Mutational analysis of a minibinder against PqqD

The target is coenzyme PQQ synthesis protein D (PqqD) from Bacillota.

Target sequence: MKIKEGLILRNIAGSTVVVSTGEASLDFYGMIKLNQTGKVVWEGIDKGLSEKEIVLKLLDEYDVEKDIIESDVHNMINQMYEAGFLVDE

Starting binder sequence: NDNSFFGAGLYIVDSSDKKETKKEFIKFILAMLTEVSKKRKKKIKKKLKKKSPFTLFKIFKKLALNYKDDQ

Computed backbone of the complex, before any changes:
Amino acid sequence: MKIKEGLILRNIAGSTVVVSTGEASLDFYGMIKLNQTGKVVWEGIDKGLSEKEIVLKLLDEYDVEKDIIESDVHNMINQMYEAGFLVDE
Amino acid sequence: NDNSFFGAGLYIVDSSDKKETKKEFIKFILAMLTEVSKKRKKKIKKKLKKKSPFTLFKIFKKLALNYKDDQ
């Protein structure tokens, strides 16, 4: 899985916002914001990290049970697929 | 208040003509106008409030693409 071409991050008003270049967000008129943990997931995928590697990274950064992190990462990846932000390689 | 502080969060602010959605677009549009006075921003805000969510999205997108976080 990889981030669809033409999606970039901007820091605006203290938030991390996803912005499309070109046609990347044709069917969506909303604003997409990431929290700090969501930014780690997004950037991990963009760097080529697997879901498991992203989970391990978050386990190192947060004092939270593995099952909770695994569920949150999995759910965010699913949301990204449903929104059309991810493509298979 | 279903924001998970430990979870990976992707907020989709849907522009399905909700008043809150337009307020968010306007907030971010005004924040990106870094060289505009407060007085002029109030005038611009009044004009933005009259625009459709689709128009606000287009304005937001154009500004955000050119926005440089020049620290």

All structures and binding effects described here come from computation, and none has been measured.

The first mutant is G7N/M32L. In the starting binder, loop residue G7 hydrogen-bonds through its backbone to target N35, and M32 in helix 1 rests on target I12. The modelled interaction gets weaker, so the starting design remains the parent. N7 adds a backbone hydrogen bond to target T37 and L32 still meets target I12, while binder K61 loses contact with target S20. These small shifts do not clearly explain the loss.

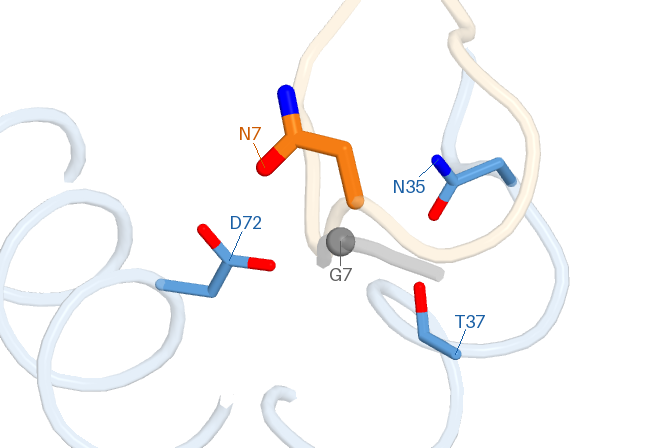
G7N near target N35, T37 and D72, with the old side chain in gray, the new one in orange and target residues in blue. In every panel, a dashed line is a polar contact in that particular model; a bond that most other predictions lack is treated as absent in the text.

A8M/I12A alters the binder's strand, where A8 touches target T37 and M76, and I12 only grazes target F28 and M31. This pair strengthens the modelled interaction and becomes the parent. M8 reaches target I32, L34, M76, Q79, M80 and F85, and A12 settles against target F28. The long, flexible methionine probably fills a largely hydrophobic pocket between strand and helix, although the two mutations are not tested separately.

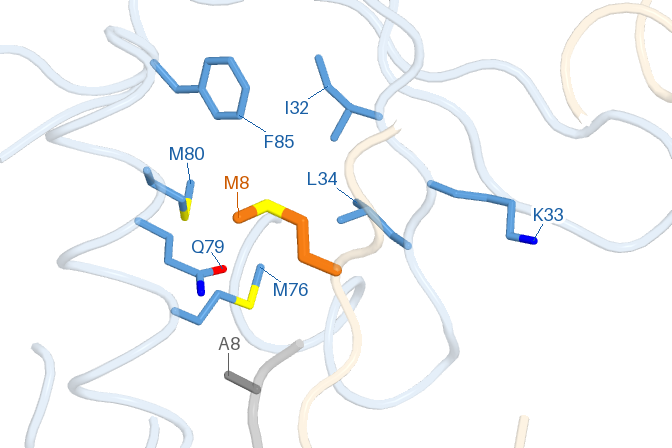
A8M among target I32, L34, M76, Q79, M80 and F85, with the old binder laid onto the new pose.

In helix 3, F57K/F60Y replaces F57, which lies on target Y29 and G30, and F60, which lies on target V17 and M31. The result is a weaker modelled interaction, and the parent is kept. K57 makes little contact, Y60 retains only target M31, and binder G7 loses its backbone pairing with target N35. Reduced nonpolar packing is a plausible cause.

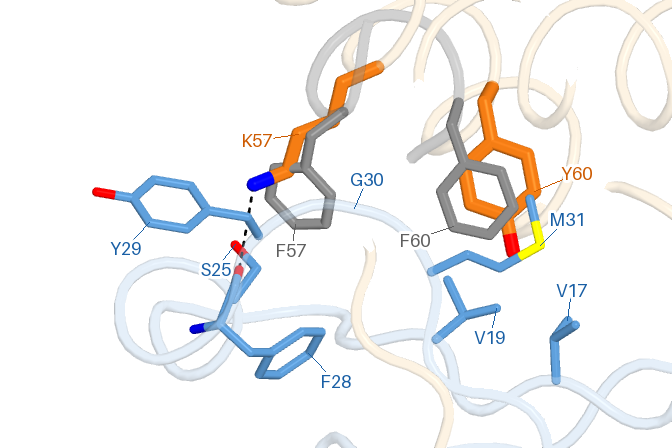
F57K/F60Y beside target V17, Y29, G30 and M31.

F6L/G9I changes loop residue F6, which in this parent contacts target D72, N75, M76 and Q79, and strand residue G9, whose backbone pairs with target K33. The modelled interaction gets stronger, and both mutations are carried forward. L6 sits between target helices, against T37, G38, V41, D72, V73 and M76, while I9 keeps the backbone pairing. Leucine may fit this groove better than a broad ring, and isoleucine may steady the strand.

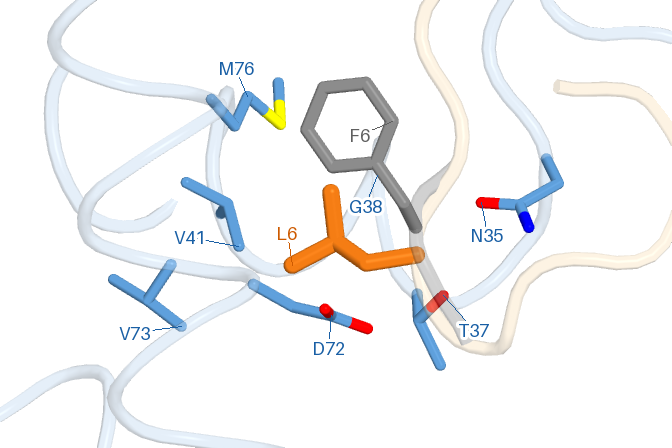
F6L with target T37, G38, V41, D72, V73 and M76.

The next mutant is F5H/F57L. Loop residue F5 covers target T37, L58, Y62, V64 and I69, and its backbone bonds to target N35 and T37; F57 meets target Y29 and G30. Here the modelled interaction is far weaker, and the parent stands. H5 keeps only the bond to target N35, whereas L57 retains its partners. This points to uncompensated loss of packing at position 5, without isolating it.

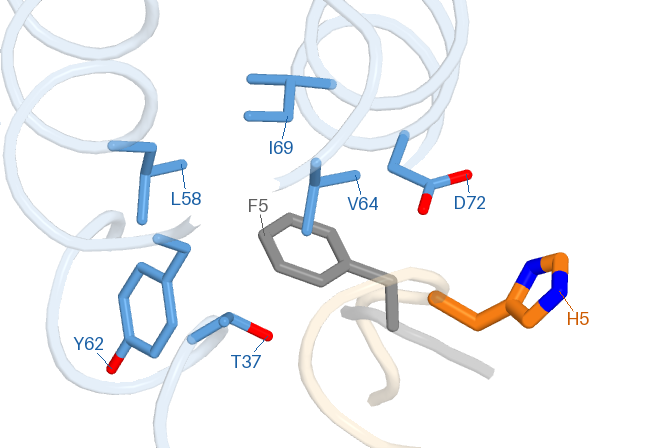
F5H near target T37, L58, Y62, V64 and I69.

Y11M/F25Y involves strand residue Y11, which pairs with the backbone of target M31 and leans on target M31 and K33, and F25 in helix 1, which also touches target M31. The modelled interaction is essentially unchanged, so the parent is retained. M11 loses the side-chain contacts but preserves the pairing, and Y25 still reaches target M31. The ring at position 11 appears dispensable in this combination.

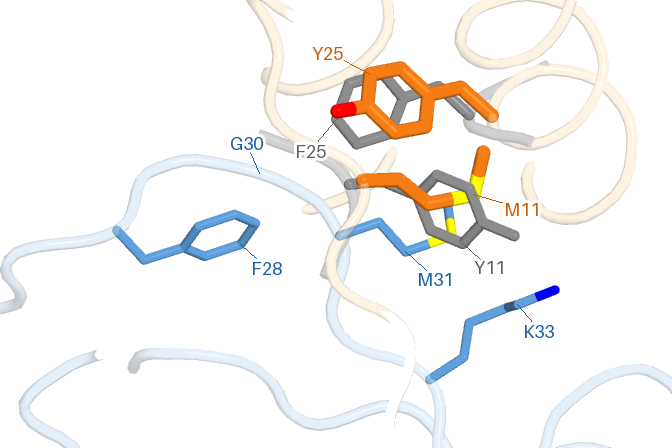
Y11M/F25Y alongside target F28, G30, M31 and K33.

G7H/Y11G replaces the glycine whose backbone bonds to target N35 and the tyrosine lying on target M31 and K33. The modelled interaction weakens sharply, and neither mutation is kept. The backbone bonds persist and H7 gains contact with target N35, but G11 has no side chain to pack. Since methionine is tolerated at position 11 without that packing, glycine may instead make the strand too flexible; H7 could also contribute.

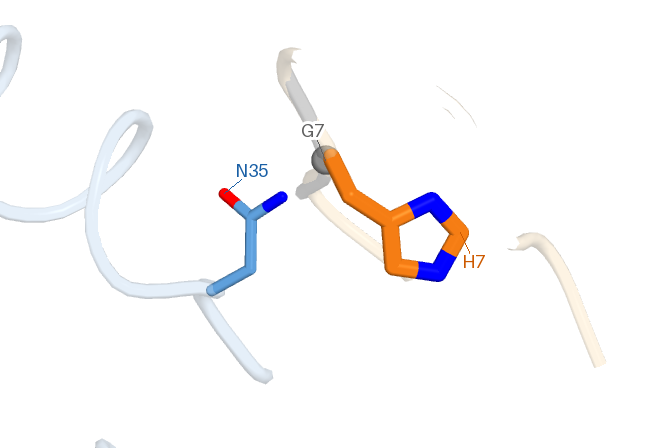
G7H next to target N35.

In F28L/L65Q, the original F28 of helix 1 spans target I12, S15, V17, M31 and K33, and L65 of helix 3 rests on target V19 and T21. The mutant has a weaker modelled interaction and is set aside. L28 reaches only target I12 and M31. Q65 gains a hydrogen bond to the backbone of target S20 but leaves target V19, so the new bond apparently does not repay the lost packing.

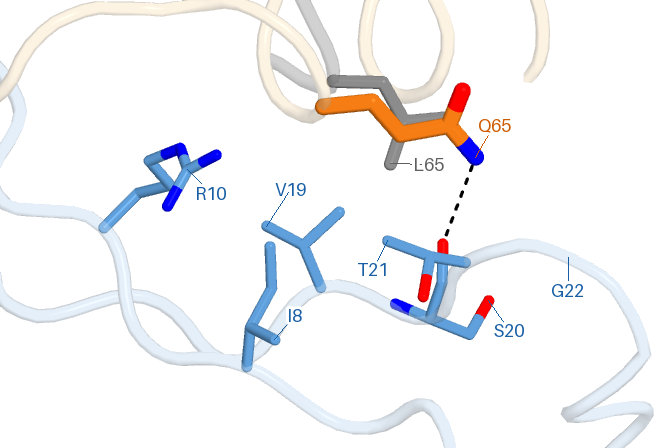
L65Q with target R10, V19, S20 and T21.

V13H/D69S changes two loop residues: V13, which touches target Y29 and pairs with its backbone, and D69, which hydrogen-bonds to target N11. The modelled interaction gets weaker, leaving the parent in place. H13 keeps the contacts of valine, while S69 scarcely reaches target N11. The missing hydrogen bond may be responsible, though a cost from histidine cannot be excluded.

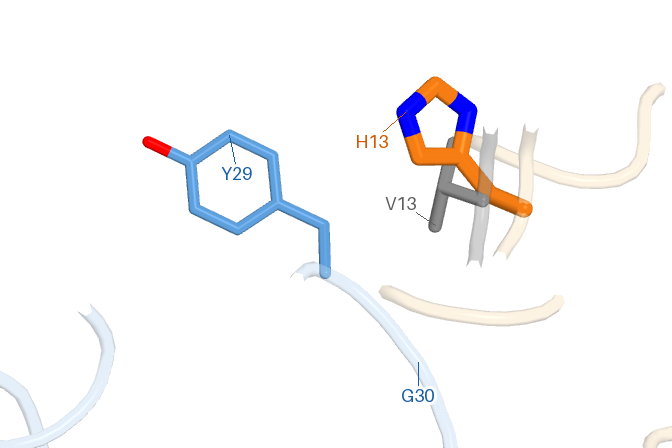
V13H beside target Y29 and G30.

L6Y/M8A substitutes L6, in the groove by target V41 and V73, and M8, in the pocket by target L34, M80 and F85. A much weaker modelled interaction follows, and the parent is kept. Neither new residue makes more than glancing contact, and binder F5 loses its backbone bonds. Tyrosine is probably too bulky for the groove and alanine too short for the pocket.

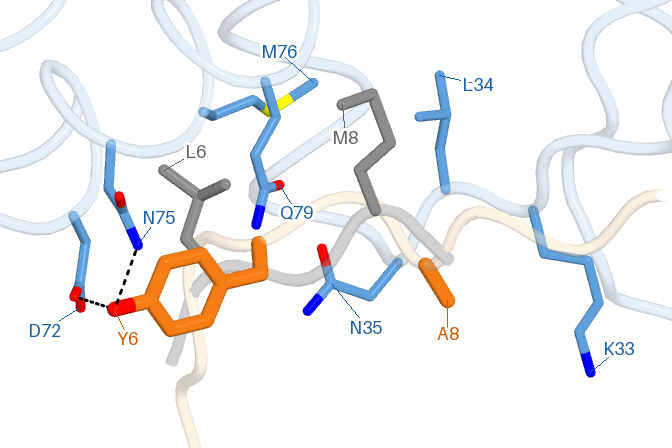
L6Y/M8A near target K33, L34, N35, M76 and Q79.

F5M/A31S combines a change at F5, on the patch around target L58, Y62, V64 and I69, with one at A31 in helix 1, which only brushes target I12 and A13. The pair weakens the modelled interaction and is dropped. M5 touches target T37, Y62 and D72 but misses L58, V64 and I69, and S31 remains peripheral. Poorer coverage of the patch is the likely reason.

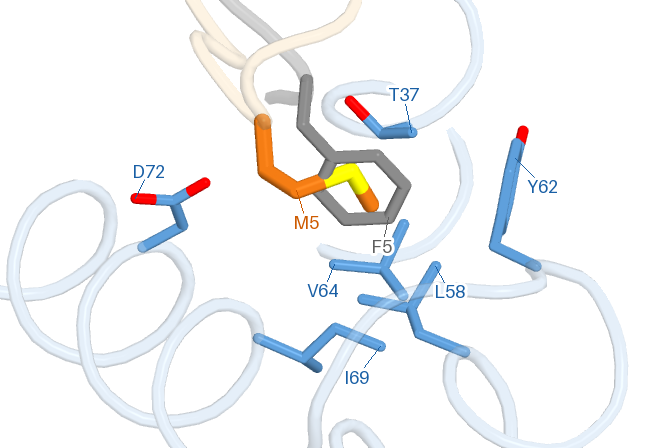
F5M with target T37, L58, Y62, V64, I69 and D72.

F5I/Y67N replaces the same phenylalanine together with loop residue Y67, which lies on target I12 and bonds through its backbone to target R10. The modelled interaction is weaker than that of the parent, which stays. I5 keeps target T37, V64 and I69 but not L58 or Y62. N67 hardly contacts the target, and binder L65 also loses its bond to target R10. Either site could account for the decline.

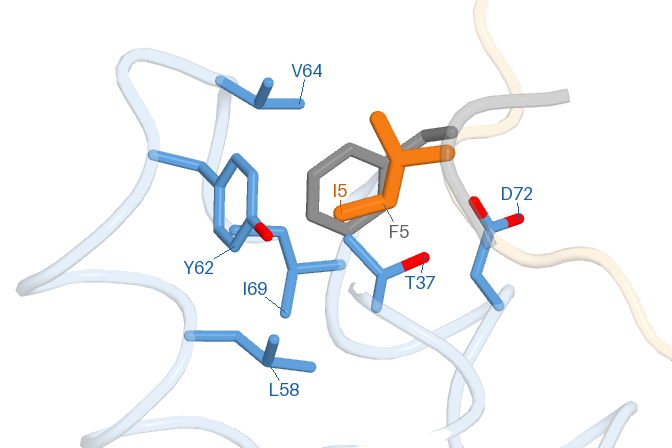
F5I near target T37, L58, Y62, V64, I69 and D72.

L10I/F28L alters strand residue L10, which contacts target F28, I32 and F85, and the binder's own F28, which covers target I12, S15, V17, M31 and K33. There is no clear change in the modelled interaction, and the parent is retained. I10 gives up target I32, and L28 gives up target S15 and K33. These conservative replacements seem tolerated, which suggests that L65Q contributes to the loss in F28L/L65Q.

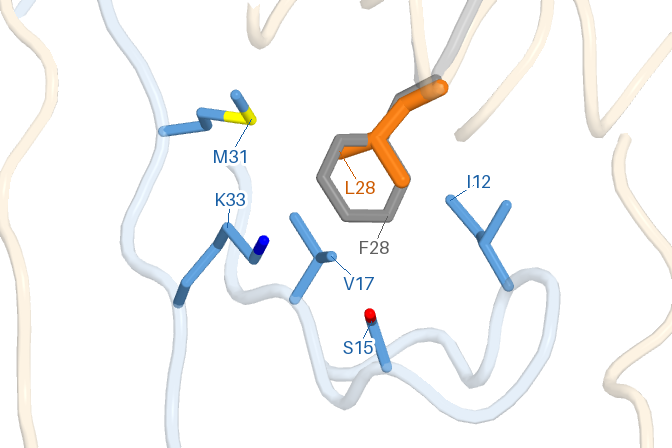
Binder F28L beside target I12, S15, V17, M31 and K33.

G7S/F25M changes G7, backbone-bonded to target N35, and F25, which rests on target M31. The modelled interaction strengthens, making this mutant the parent. S7 keeps the backbone bonds and adds contact with target N35, while M25 stays on target M31. Histidine at position 7 makes the same added contact, so the contacts alone do not explain the gain, and neither mutation can be credited individually.

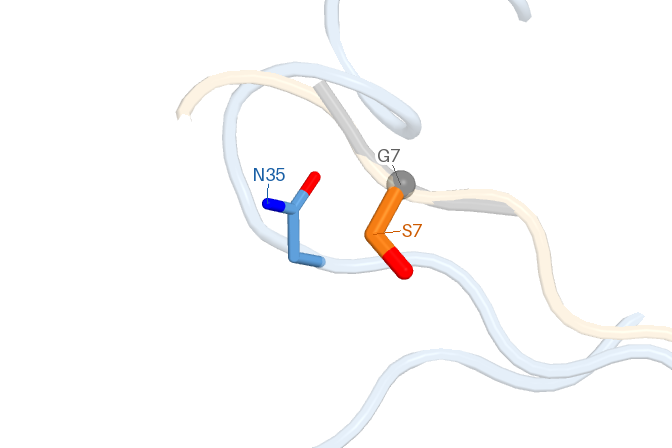
G7S next to target N35.

M8N/Q71F replaces M8, in the pocket lined by target I32, L34, M76, Q79, M80 and F85, and the terminal Q71, which has no consistent partner. The modelled interaction becomes far weaker, and the mutant is discarded. N8 merely skims target K33 and N35, F71 finds no stable contact, and binder L6 loses target G38, V41 and V73. A short polar side chain probably cannot occupy the pocket, which may also unseat the nearby leucine.

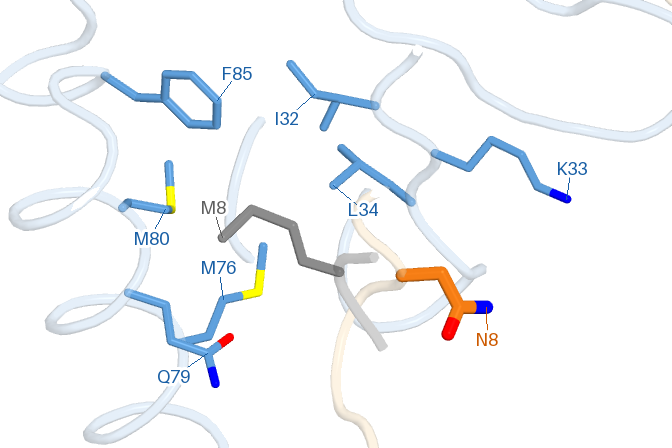
M8N with target I32, L34, M76, Q79, M80 and F85.

F5Y/F60Y adds a hydroxyl to F5, on the patch around target Y62, and to F60, on target V17 and M31. The modelled interaction stays about level, and the parent is unchanged. Y5 shifts onto target V64, E65, I68 and I69 and hydrogen-bonds to the backbone of E65, while Y60 loses target V17. Binder residues 4 to 6 also gain bonds to target D72, so new polar contacts may offset the lost packing.

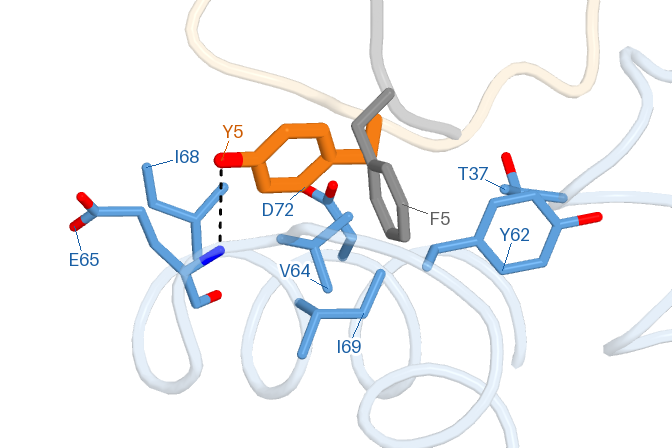
F5Y among target Y62, V64, E65, I68, I69 and D72.

L6A/M8A shortens both the leucine in the groove by target V41 and the methionine in the pocket by target M80. This greatly weakens the modelled interaction, and the parent stands. A6 touches only target T37, with a backbone bond to target D72, and A8 makes marginal contact. As with the other replacements of M8, the loss probably reflects hydrophobic sites left unfilled.

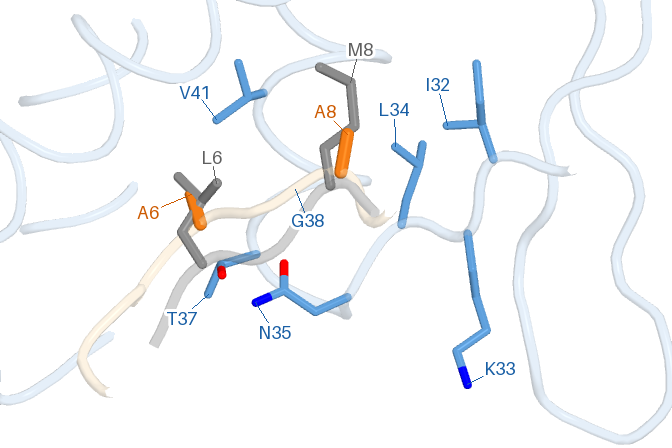
L6A/M8A near target I32, L34, T37, G38 and V41.

F5R/A31K puts positive charges in place of F5, on the patch around target Y62, and A31, at the edge of target I12 and A13. The modelled interaction is comparable to the parent's, and the mutations are not adopted. R5 leaves the patch, touching target I68 and forming a salt bridge with target D72. K31 meets target A13, and binder D2 and N3 bond to target N35 and Q36, respectively. These additions may compensate for the missing ring.

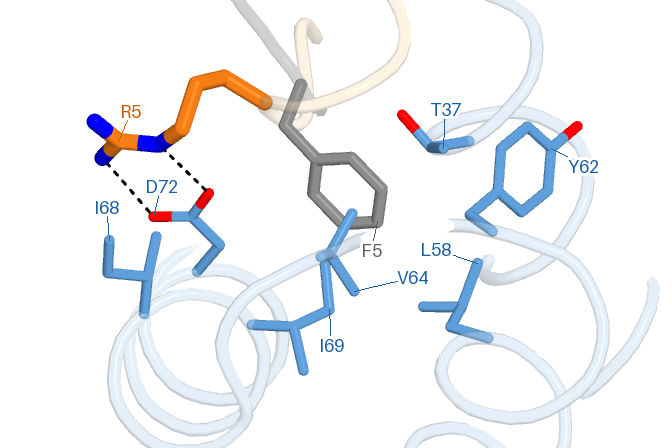
F5R with target Y62, V64, I68, I69 and D72.

The best design overall is F6L/G7S/A8M/G9I/I12A/F25M. Its modelled interaction is far stronger than that of the starting binder, and its interface is predicted with confidence.

Final binder sequence: NDNSFLSMILYAVDSSDKKETKKEMIKFILAMLTEVSKKRKKKIKKKLKKKSPFTLFKIFKKLALNYKDDQ

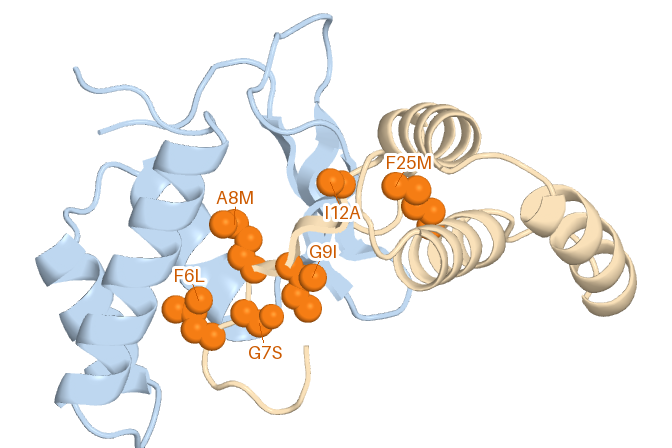
The final complex, with the target in pale blue, the binder in pale orange and side chains that differ from the start as orange spheres.

The predictions favor a binder whose residues 7 to 13 pair with the target backbone from N35 to Y29, anchored by fitted hydrophobic side chains. Leucine at position 6 suits the groove by target V41 and V73, and methionine at position 8 suits the pocket by target L34, M80 and F85. Phenylalanine at position 5 covers the patch around target Y62; mutants with tyrosine or arginine there keep pace, apparently through new polar side-chain bonds. Binder S7, I9, A12 and M25 accompany the predicted gains, although their separate effects are unknown.

Elsewhere, the models favor retaining nonpolar residues at binder positions 28, 57 and 65, facing target M31, Y29 and V19, respectively, and keeping D69 beside target N11. They argue most consistently against a short or polar residue at position 8. Alanine or an aromatic ring at position 6, glycine at position 11, and replacements of F5 that shed packing without a compensating side-chain bond also appear unfavorable, though each inference rests on paired mutations.